# Designing a minibinder against a Unionidae death domain-containing protein

Target, a death domain-containing protein from Unionidae: MADVGLTKRDMDLFNRAPTDQELLKLSKCVARWWELAKELGLSDAKIAQIKADHNLSVVEQCYQALKAWKNDQYGKDEGKLGRLVLACKEASVDQAEVEKIFNSTQD

Starting minibinder: SRRAVRLLRRDLRRFSYFSRRMKRLMIRVFAEVVEEEGYEADTDDEYDQAIAMFIYLVDQVIGGRNLSEAEEARIMRRLLRNIIAYLRA

Backbone model:
Amino acid sequence: MADVGLTKRDMDLFNRAPTDQELLKLSKCVARWWELAKELGLSDAKIAQIKADHNLSVVEQCYQALKAWKNDQYGKDEGKLGRLVLACKEASVDQAEVEKIFNSTQD
Amino acid sequence: SRRAVRLLRRDLRRFSYFSRRMKRLMIRVFAEVVEEEGYEADTDDEYDQAIAMFIYLVDQVIGGRNLSEAEEARIMRRLLRNIIAYLRA
């Protein structure tokens, strides 16, 4: 079995929150954003509000949902990226796109 | 600790793409390593970070591979020990 080489850089990805730019990139990859939003803990009422407020753009709806989740002032920044990635997996977002977005700063 | 294991069980309930067998293995290995390493965190948020890292890395490293249960457990133990070491640094 090949050695599992976990670097400090790999671990540091989970020690931060996603940036707004990363959230915008993600919003372009999510078809059923309301499922992702529910996995992140947004209420049905909040989801309906976002739909109504941004009724011309599904991408903007998704972005606003992700921003609402990120800006929850009582959550810790630590683990937020990890939580987002897990929610994406559960909501069937393409994991290759997720990896590309959150590892793109390594290039 | 018992608290960390309880938090992992809670999170895994919501995680539909791991099989029941895999979830049980993850819980067993997590409990064993946390006990062996004496890992205690001050807050639930610190445990949440360790748990999120563990779940994510298990999926990334093991997901989709055709491994025996012994190989899966060995990888999980190594991953979790590395996570704990990272968080203690």

All structures here are predicted, and the binding outcomes are computed from them, not measured.

## The binder loop at positions 15 and 17

Q: The starting design has no reliably modelled position on the target, so its loop residue Phe15 has no known partners. What does swapping Phe15 to Arg do?

A: The mutant ranks about level with the start, which remains the incumbent, the best design so far. Its placement is equally uncertain, so contacts offer no explanation.

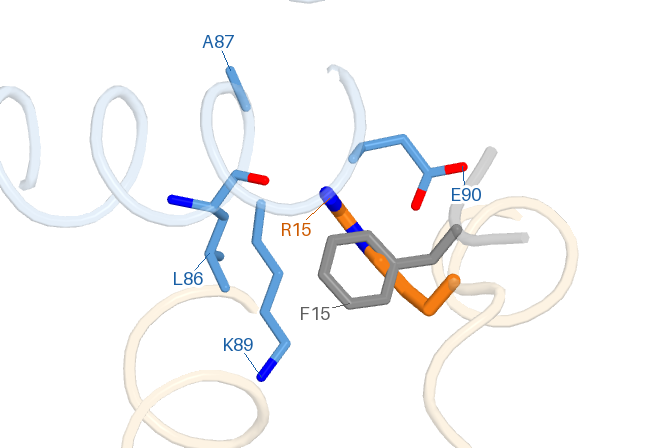
Binder Phe15 to Arg, with the old side chain gray, the new one orange, and target Leu86, Ala87, Lys89 and Glu90 blue. Dashes in these pictures mark polar contacts in a single prediction; the discussion ignores those that don't recur across predictions.

Q: From the same uncertain start, how does Phe15 to Asp fare?

A: It comes out behind in the prediction and is dropped. An acid might be repelled by target Glu90, but with neither design reliably placed, that is only a guess.

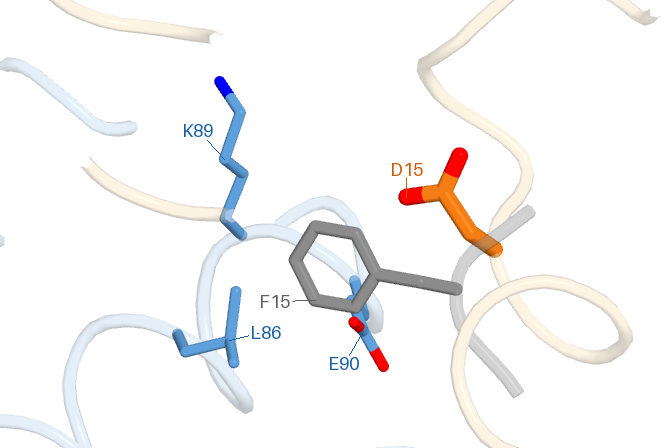
Binder Phe15 to Asp, with target Leu86, Lys89 and Glu90.

Q: Binder Tyr17, in the same loop, also has no assignable contacts. What follows from Tyr17 to Phe?

A: The mutant ranks far better and becomes the incumbent. The binder now takes a defined position, with Phe17 against target Lys89 and Glu90. A ring without the hydroxyl probably sits more comfortably along the carbon stems of those charged side chains.

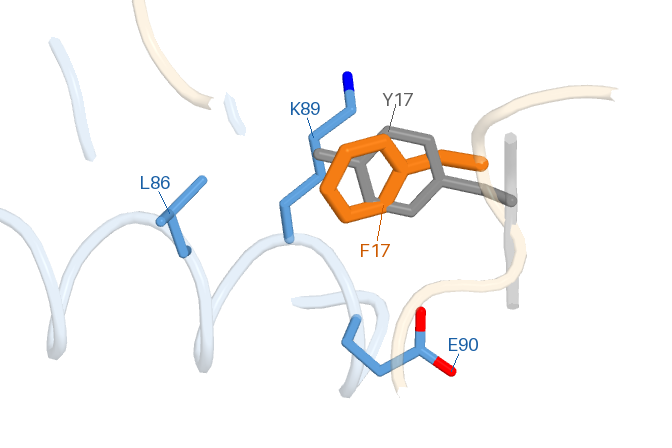
Binder Tyr17 to Phe, with target Leu86, Lys89 and Glu90.

## Along helix 3

Q: Binder Asp48 forms a salt bridge with target Arg83. Does Asp48 to Glu, which keeps the charge and adds a carbon, matter?

A: The ranking hardly moves, and Asp48 stays. The glutamate only grazes target Arg83, and binder Gln49 loses its hydrogen bond to the backbone of target Phe14. Neither interaction seems decisive.

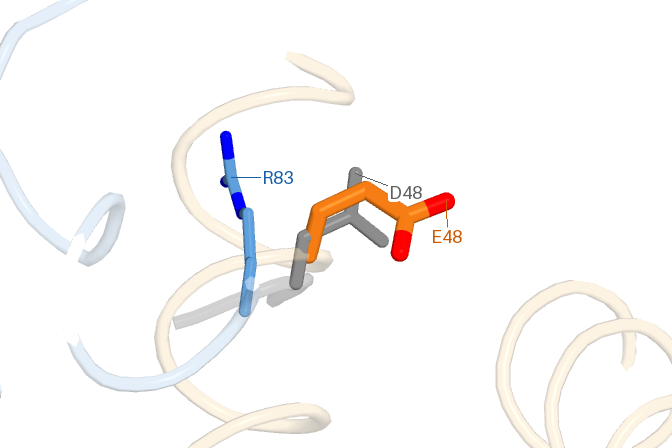
Binder Asp48 to Glu, with target Arg83.

Q: Farther along the helix, binder Val61 makes no consistent contact with the target. How does Val61 to Arg compare?

A: This mutant is predicted to bind more tightly and takes over as incumbent. Arg61 forms a salt bridge with target Asp10 and hydrogen bonds to the backbone of target Asp3 and Gly5, probably because it has the reach and charge that valine lacks. Binder Asn82 gains a hydrogen bond to the target's Val4 backbone and binder Tyr86 meets target Leu6, while binder Met53 and Leu57 lose contact with target Met11 and Leu6, respectively.

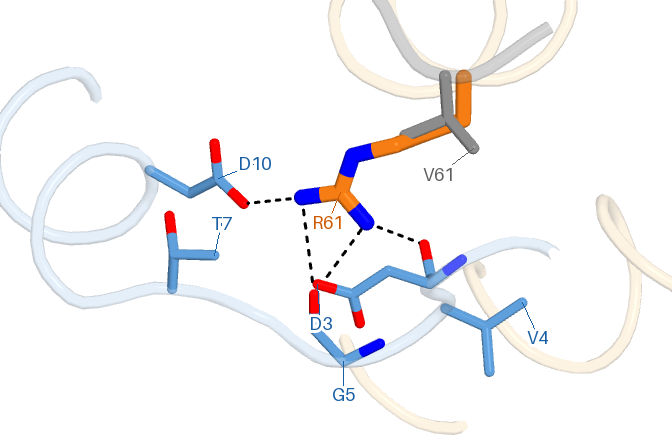
Binder Val61 to Arg, with target Asp3, Val4, Gly5, Thr7 and Asp10.

## The loop facing target Leu86, Lys89 and Glu90

Q: In the incumbent, binder Phe15 rests against target Leu86 and Glu90. What is the effect of Phe15 to Asn?

A: The mutant ranks far worse and is set aside. Asn15 hydrogen bonds to target Glu90 but leaves Leu86, and binder Asp11, Asp48 and Ala52 all lose interactions with target Arg83. A small polar group apparently cannot replace the ring's nonpolar surface.

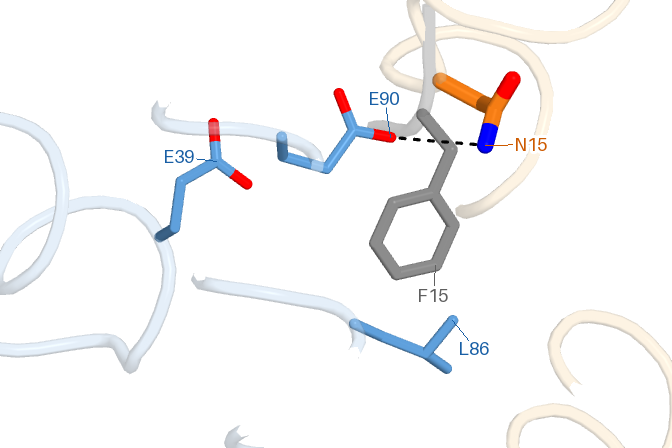
Binder Phe15 to Asn, with target Glu39, Leu86 and Glu90.

Q: Binder Phe17 lies along target Lys89 and Glu90. With Arg61 present, what does Phe17 to Tyr do?

A: Predicted binding is weaker, so Phe17 stays. Tyrosine touches the same target residues, so the contacts do not explain the difference. Partly burying its hydroxyl may carry a cost, which would fit both directions of this swap.

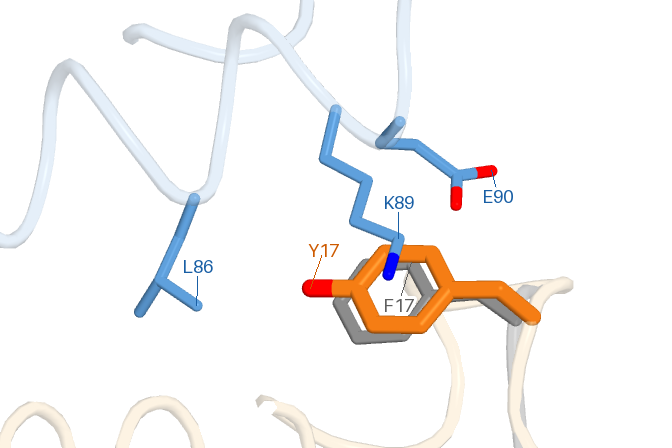
Binder Phe17 to Tyr, with target Leu86, Lys89 and Glu90.

Q: Now that binder Phe15 has a defined place against target Leu86 and Glu90, how does Phe15 to Arg fare?

A: It comes out far behind in the prediction, and Phe15 is kept. Arg15 still touches target Leu86, but neither it nor binder Phe17 lies against Glu90, and binder Asp11 and Asp48 lose polar links to target Arg83. The same swap may have looked neutral earlier because there was no settled interface to disrupt.

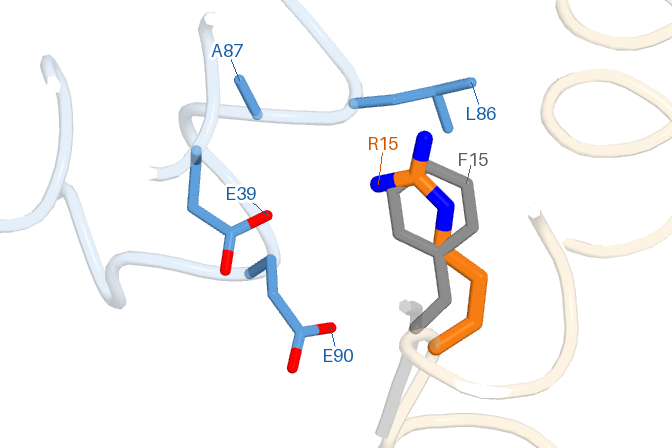
Binder Phe15 to Arg, with target Glu39, Leu86, Ala87 and Glu90.

## Around the target's N-terminal loop

Q: Binder Asn82, on helix 4, hydrogen bonds to the backbone of target Val4 and touches Leu6. What happens with Asn82 to Trp?

A: The mutant ranks worse and is not kept. Tryptophan spreads across target Asp3, Val4, Gly5 and Leu6 but loses the hydrogen bond. Binder Arg61 also loses its bond to the target's Asp3 backbone, and binder Ile75 parts from target Ala2 and Val4. The bulky ring may push the target loop out of place.

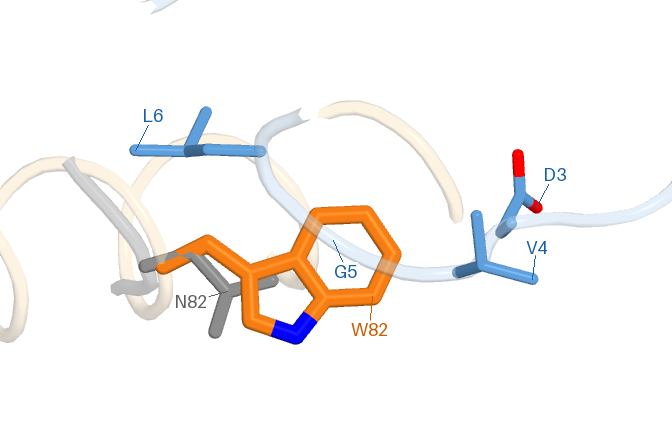
Binder Asn82 to Trp, with target Asp3, Val4, Gly5 and Leu6.

Q: Binder Arg61 pairs with target Asp10 and bonds to the backbone of Asp3 and Gly5. Where does Arg61 to Asn rank?

A: It ranks worse, leaving Arg61 in place. Asn61 only brushes target Gly5, presumably because it is shorter and uncharged. Binder Met53 and Leu57 regain their earlier contacts, while binder Ile75 loses target Ala2 and binder Tyr86 loses target Leu6.

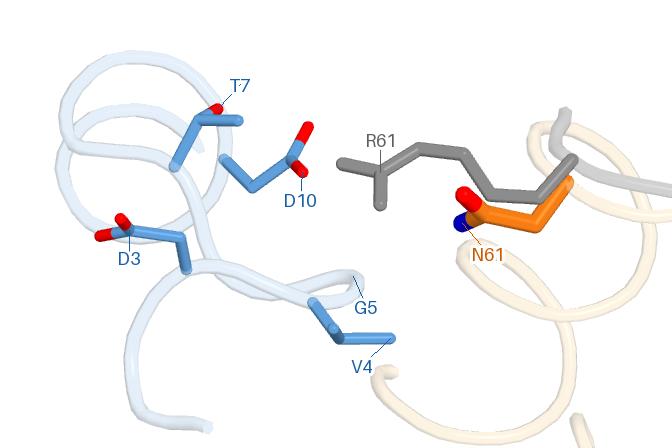
Binder Arg61 to Asn, with target Asp3, Val4, Gly5, Thr7 and Asp10.

Q: Arg65, in a binder loop, has only glancing contact with target Ala2. What does Arg65 to Val change?

A: The prediction is about even, and the incumbent stands. Val65 has no consistent target partner, but there was probably little to lose.

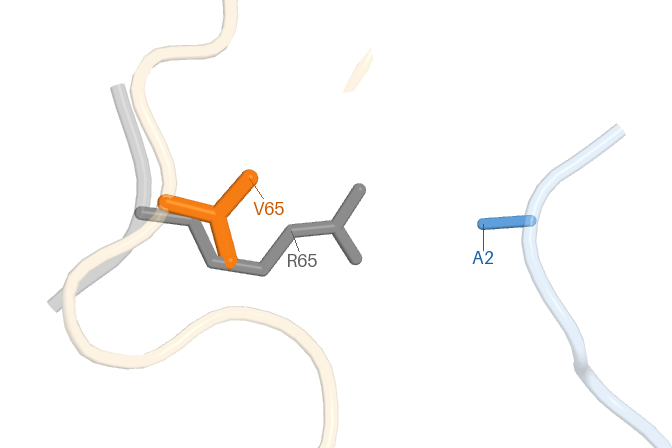
Binder Arg65 to Val, with target Ala2.

Q: What about Arg65 to Leu, at that same binder position beside target Ala2?

A: This mutant also ranks about the same, so Arg65 remains. Leucine skims target Ala2 much as arginine does, suggesting that the position is peripheral.

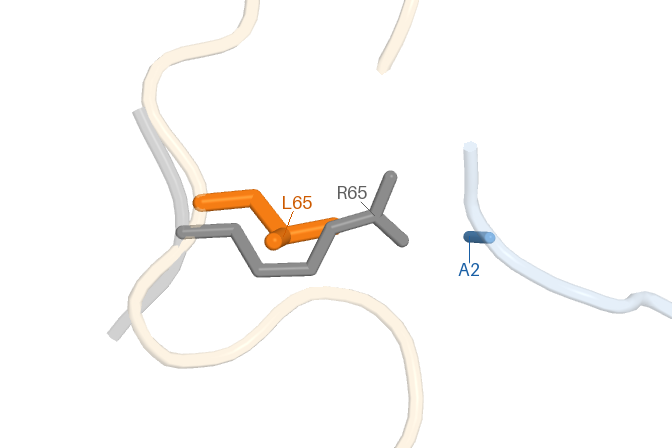
Binder Arg65 to Leu, with target Ala2.

## Helices 3 and 4 against target Val4 through Phe14

Q: Binder Leu57, on helix 3, touches target Asp10. How does Leu57 to Phe fare?

A: It comes out ahead in the prediction and becomes the incumbent. The ring reaches target Leu6, Asp10, Met11 and Phe14, and likely fills this largely nonpolar patch better. Binder Met53, Tyr56 and Arg61 gain contacts with target Met11, Gly82 and Val4, respectively. Binder Asp11 and Ala52 lose interactions with target Arg83, as does binder Gln49 with the target's Phe14 backbone.

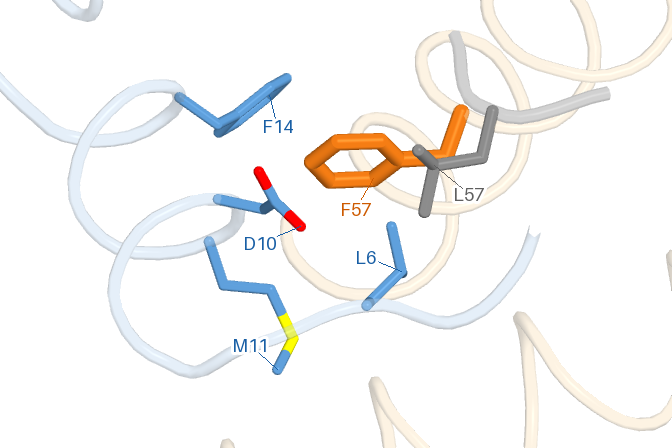
Binder Leu57 to Phe, with target Leu6, Asp10, Met11 and Phe14.

Q: Binder Arg78, on helix 4, leans against target Val4 and Gly5. What does Arg78 to Gln do?

A: Predicted binding is essentially unchanged, and the swap is not adopted. Gln78 keeps target Gly5, but neither it nor binder Arg61 now lies against Val4. A charge at position 78 appears unnecessary.

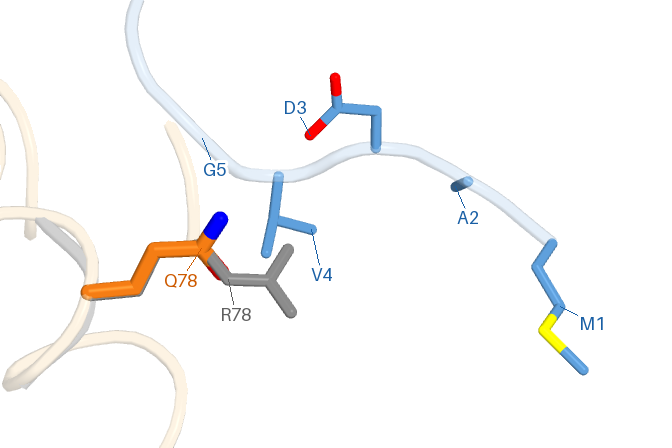
Binder Arg78 to Gln, with target Met1 through Gly5.

Q: Binder Met53, on helix 3, contacts target Met11 and Phe14. How does Met53 to Leu compare?

A: The two rank about equally, so Met53 stays. Leu53 keeps only target Phe14. Binder Phe57 also loses target Met11, but binder Ile83 picks it up, which may compensate.

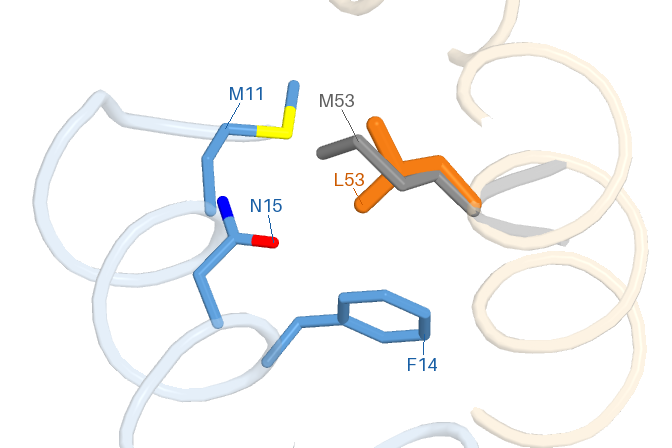
Binder Met53 to Leu, with target Met11, Phe14 and Asn15.

Q: Binder Phe57 sits among target Leu6, Asp10, Met11 and Phe14. What follows from Phe57 to Gln?

A: The mutant is predicted to bind far more weakly and is dropped. Gln57 retains only target Leu6. Binder Arg61 no longer lies against target Val4, and binder Asn82 loses a hydrogen bond to the target's Leu6 backbone, although binder Phe17 gains target Leu86. A polar amide probably suits this patch less than either leucine or phenylalanine.

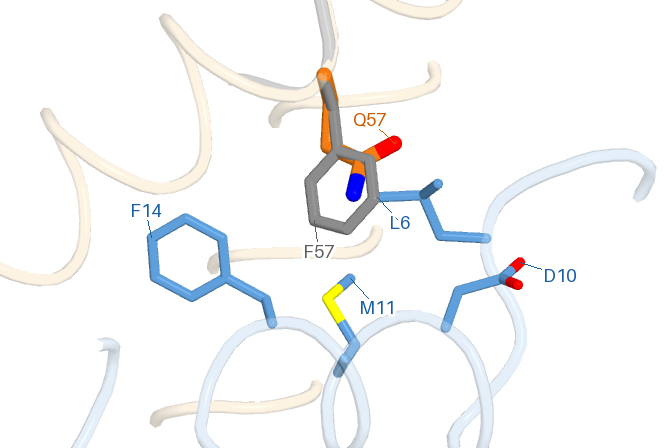
Binder Phe57 to Gln, with target Leu6, Asp10, Met11 and Phe14.

Q: Binder Arg78 still touches target Val4 and Gly5. What is the effect of a nonpolar swap, Arg78 to Ile?

A: It roughly ties with the incumbent, which is retained. Ile78 keeps target Val4 and loses Gly5. Since charged, polar and nonpolar residues all rank alike, the position seems tolerant.

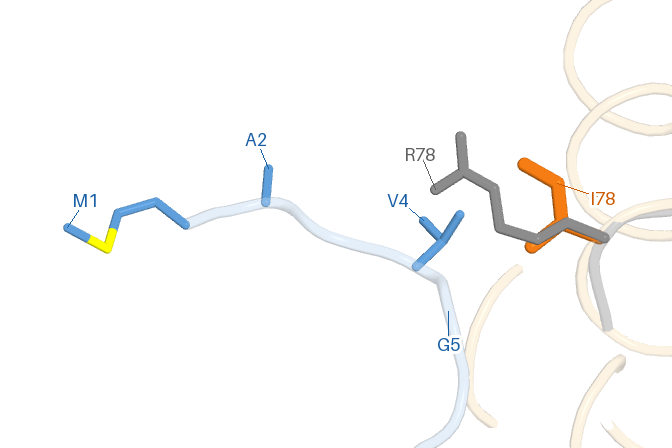
Binder Arg78 to Ile, with target Met1, Ala2, Val4 and Gly5.

## Helix 3 against target Leu86

Q: Binder Ile55 rests against target Leu86. How does Ile55 to His fare?

A: The prediction puts it behind, and Ile55 stays. Histidine still touches target Leu86, and binder Ala52 gains contact with target Arg83, so the contacts alone do not explain the drop. A polar ring may be a poorer partner for leucine than a branched hydrocarbon is.

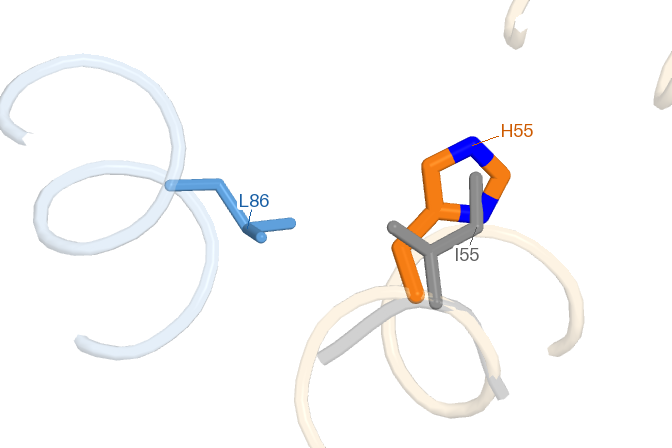
Binder Ile55 to His, with target Leu86.

## What this target wants from a binder

The best design overall carries Tyr17 to Phe, Leu57 to Phe and Val61 to Arg. It ranks far better than the start, and its interface is predicted with confidence.

Final sequence: SRRAVRLLRRDLRRFSFFSRRMKRLMIRVFAEVVEEEGYEADTDDEYDQAIAMFIYFVDQRIGGRNLSEAEEARIMRRLLRNIIAYLRA

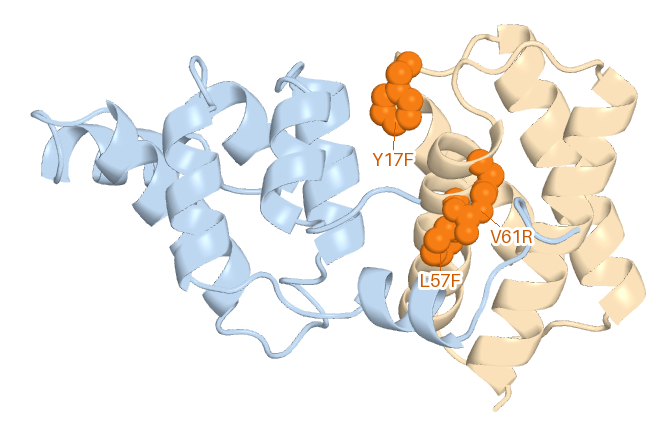
The whole final complex, with the target pale blue, the binder pale orange and the side chains that differ from the start as orange spheres.

Around target Leu86, Lys89 and Glu90, the predictions favor nonpolar binder side chains: phenylalanine at 15 and 17, and isoleucine at 55. In the final model, binder Arg14, Ser16 and Asp59 add polar links to target Glu39, Glu90 and Lys89, respectively, though no swap tests them.

Near the target's N-terminus, they favor a large nonpolar ring at binder position 57, against target Leu6, Met11 and Phe14, and a long, positive side chain at binder position 61, reaching target Asp10 and the loop backbone. At binder position 82, hydrogen-bonding asparagine is preferred to tryptophan. Binder Tyr56 and Tyr86 also make broad modelled contacts but are untested.

Binder positions 48, 53, 65 and 78 tolerate the swaps tried. The predictions argue against polar or charged replacements at 15, a ring hydroxyl at 17, polar side chains at 55 and 57, short uncharged ones at 61, and a bulky ring at 82.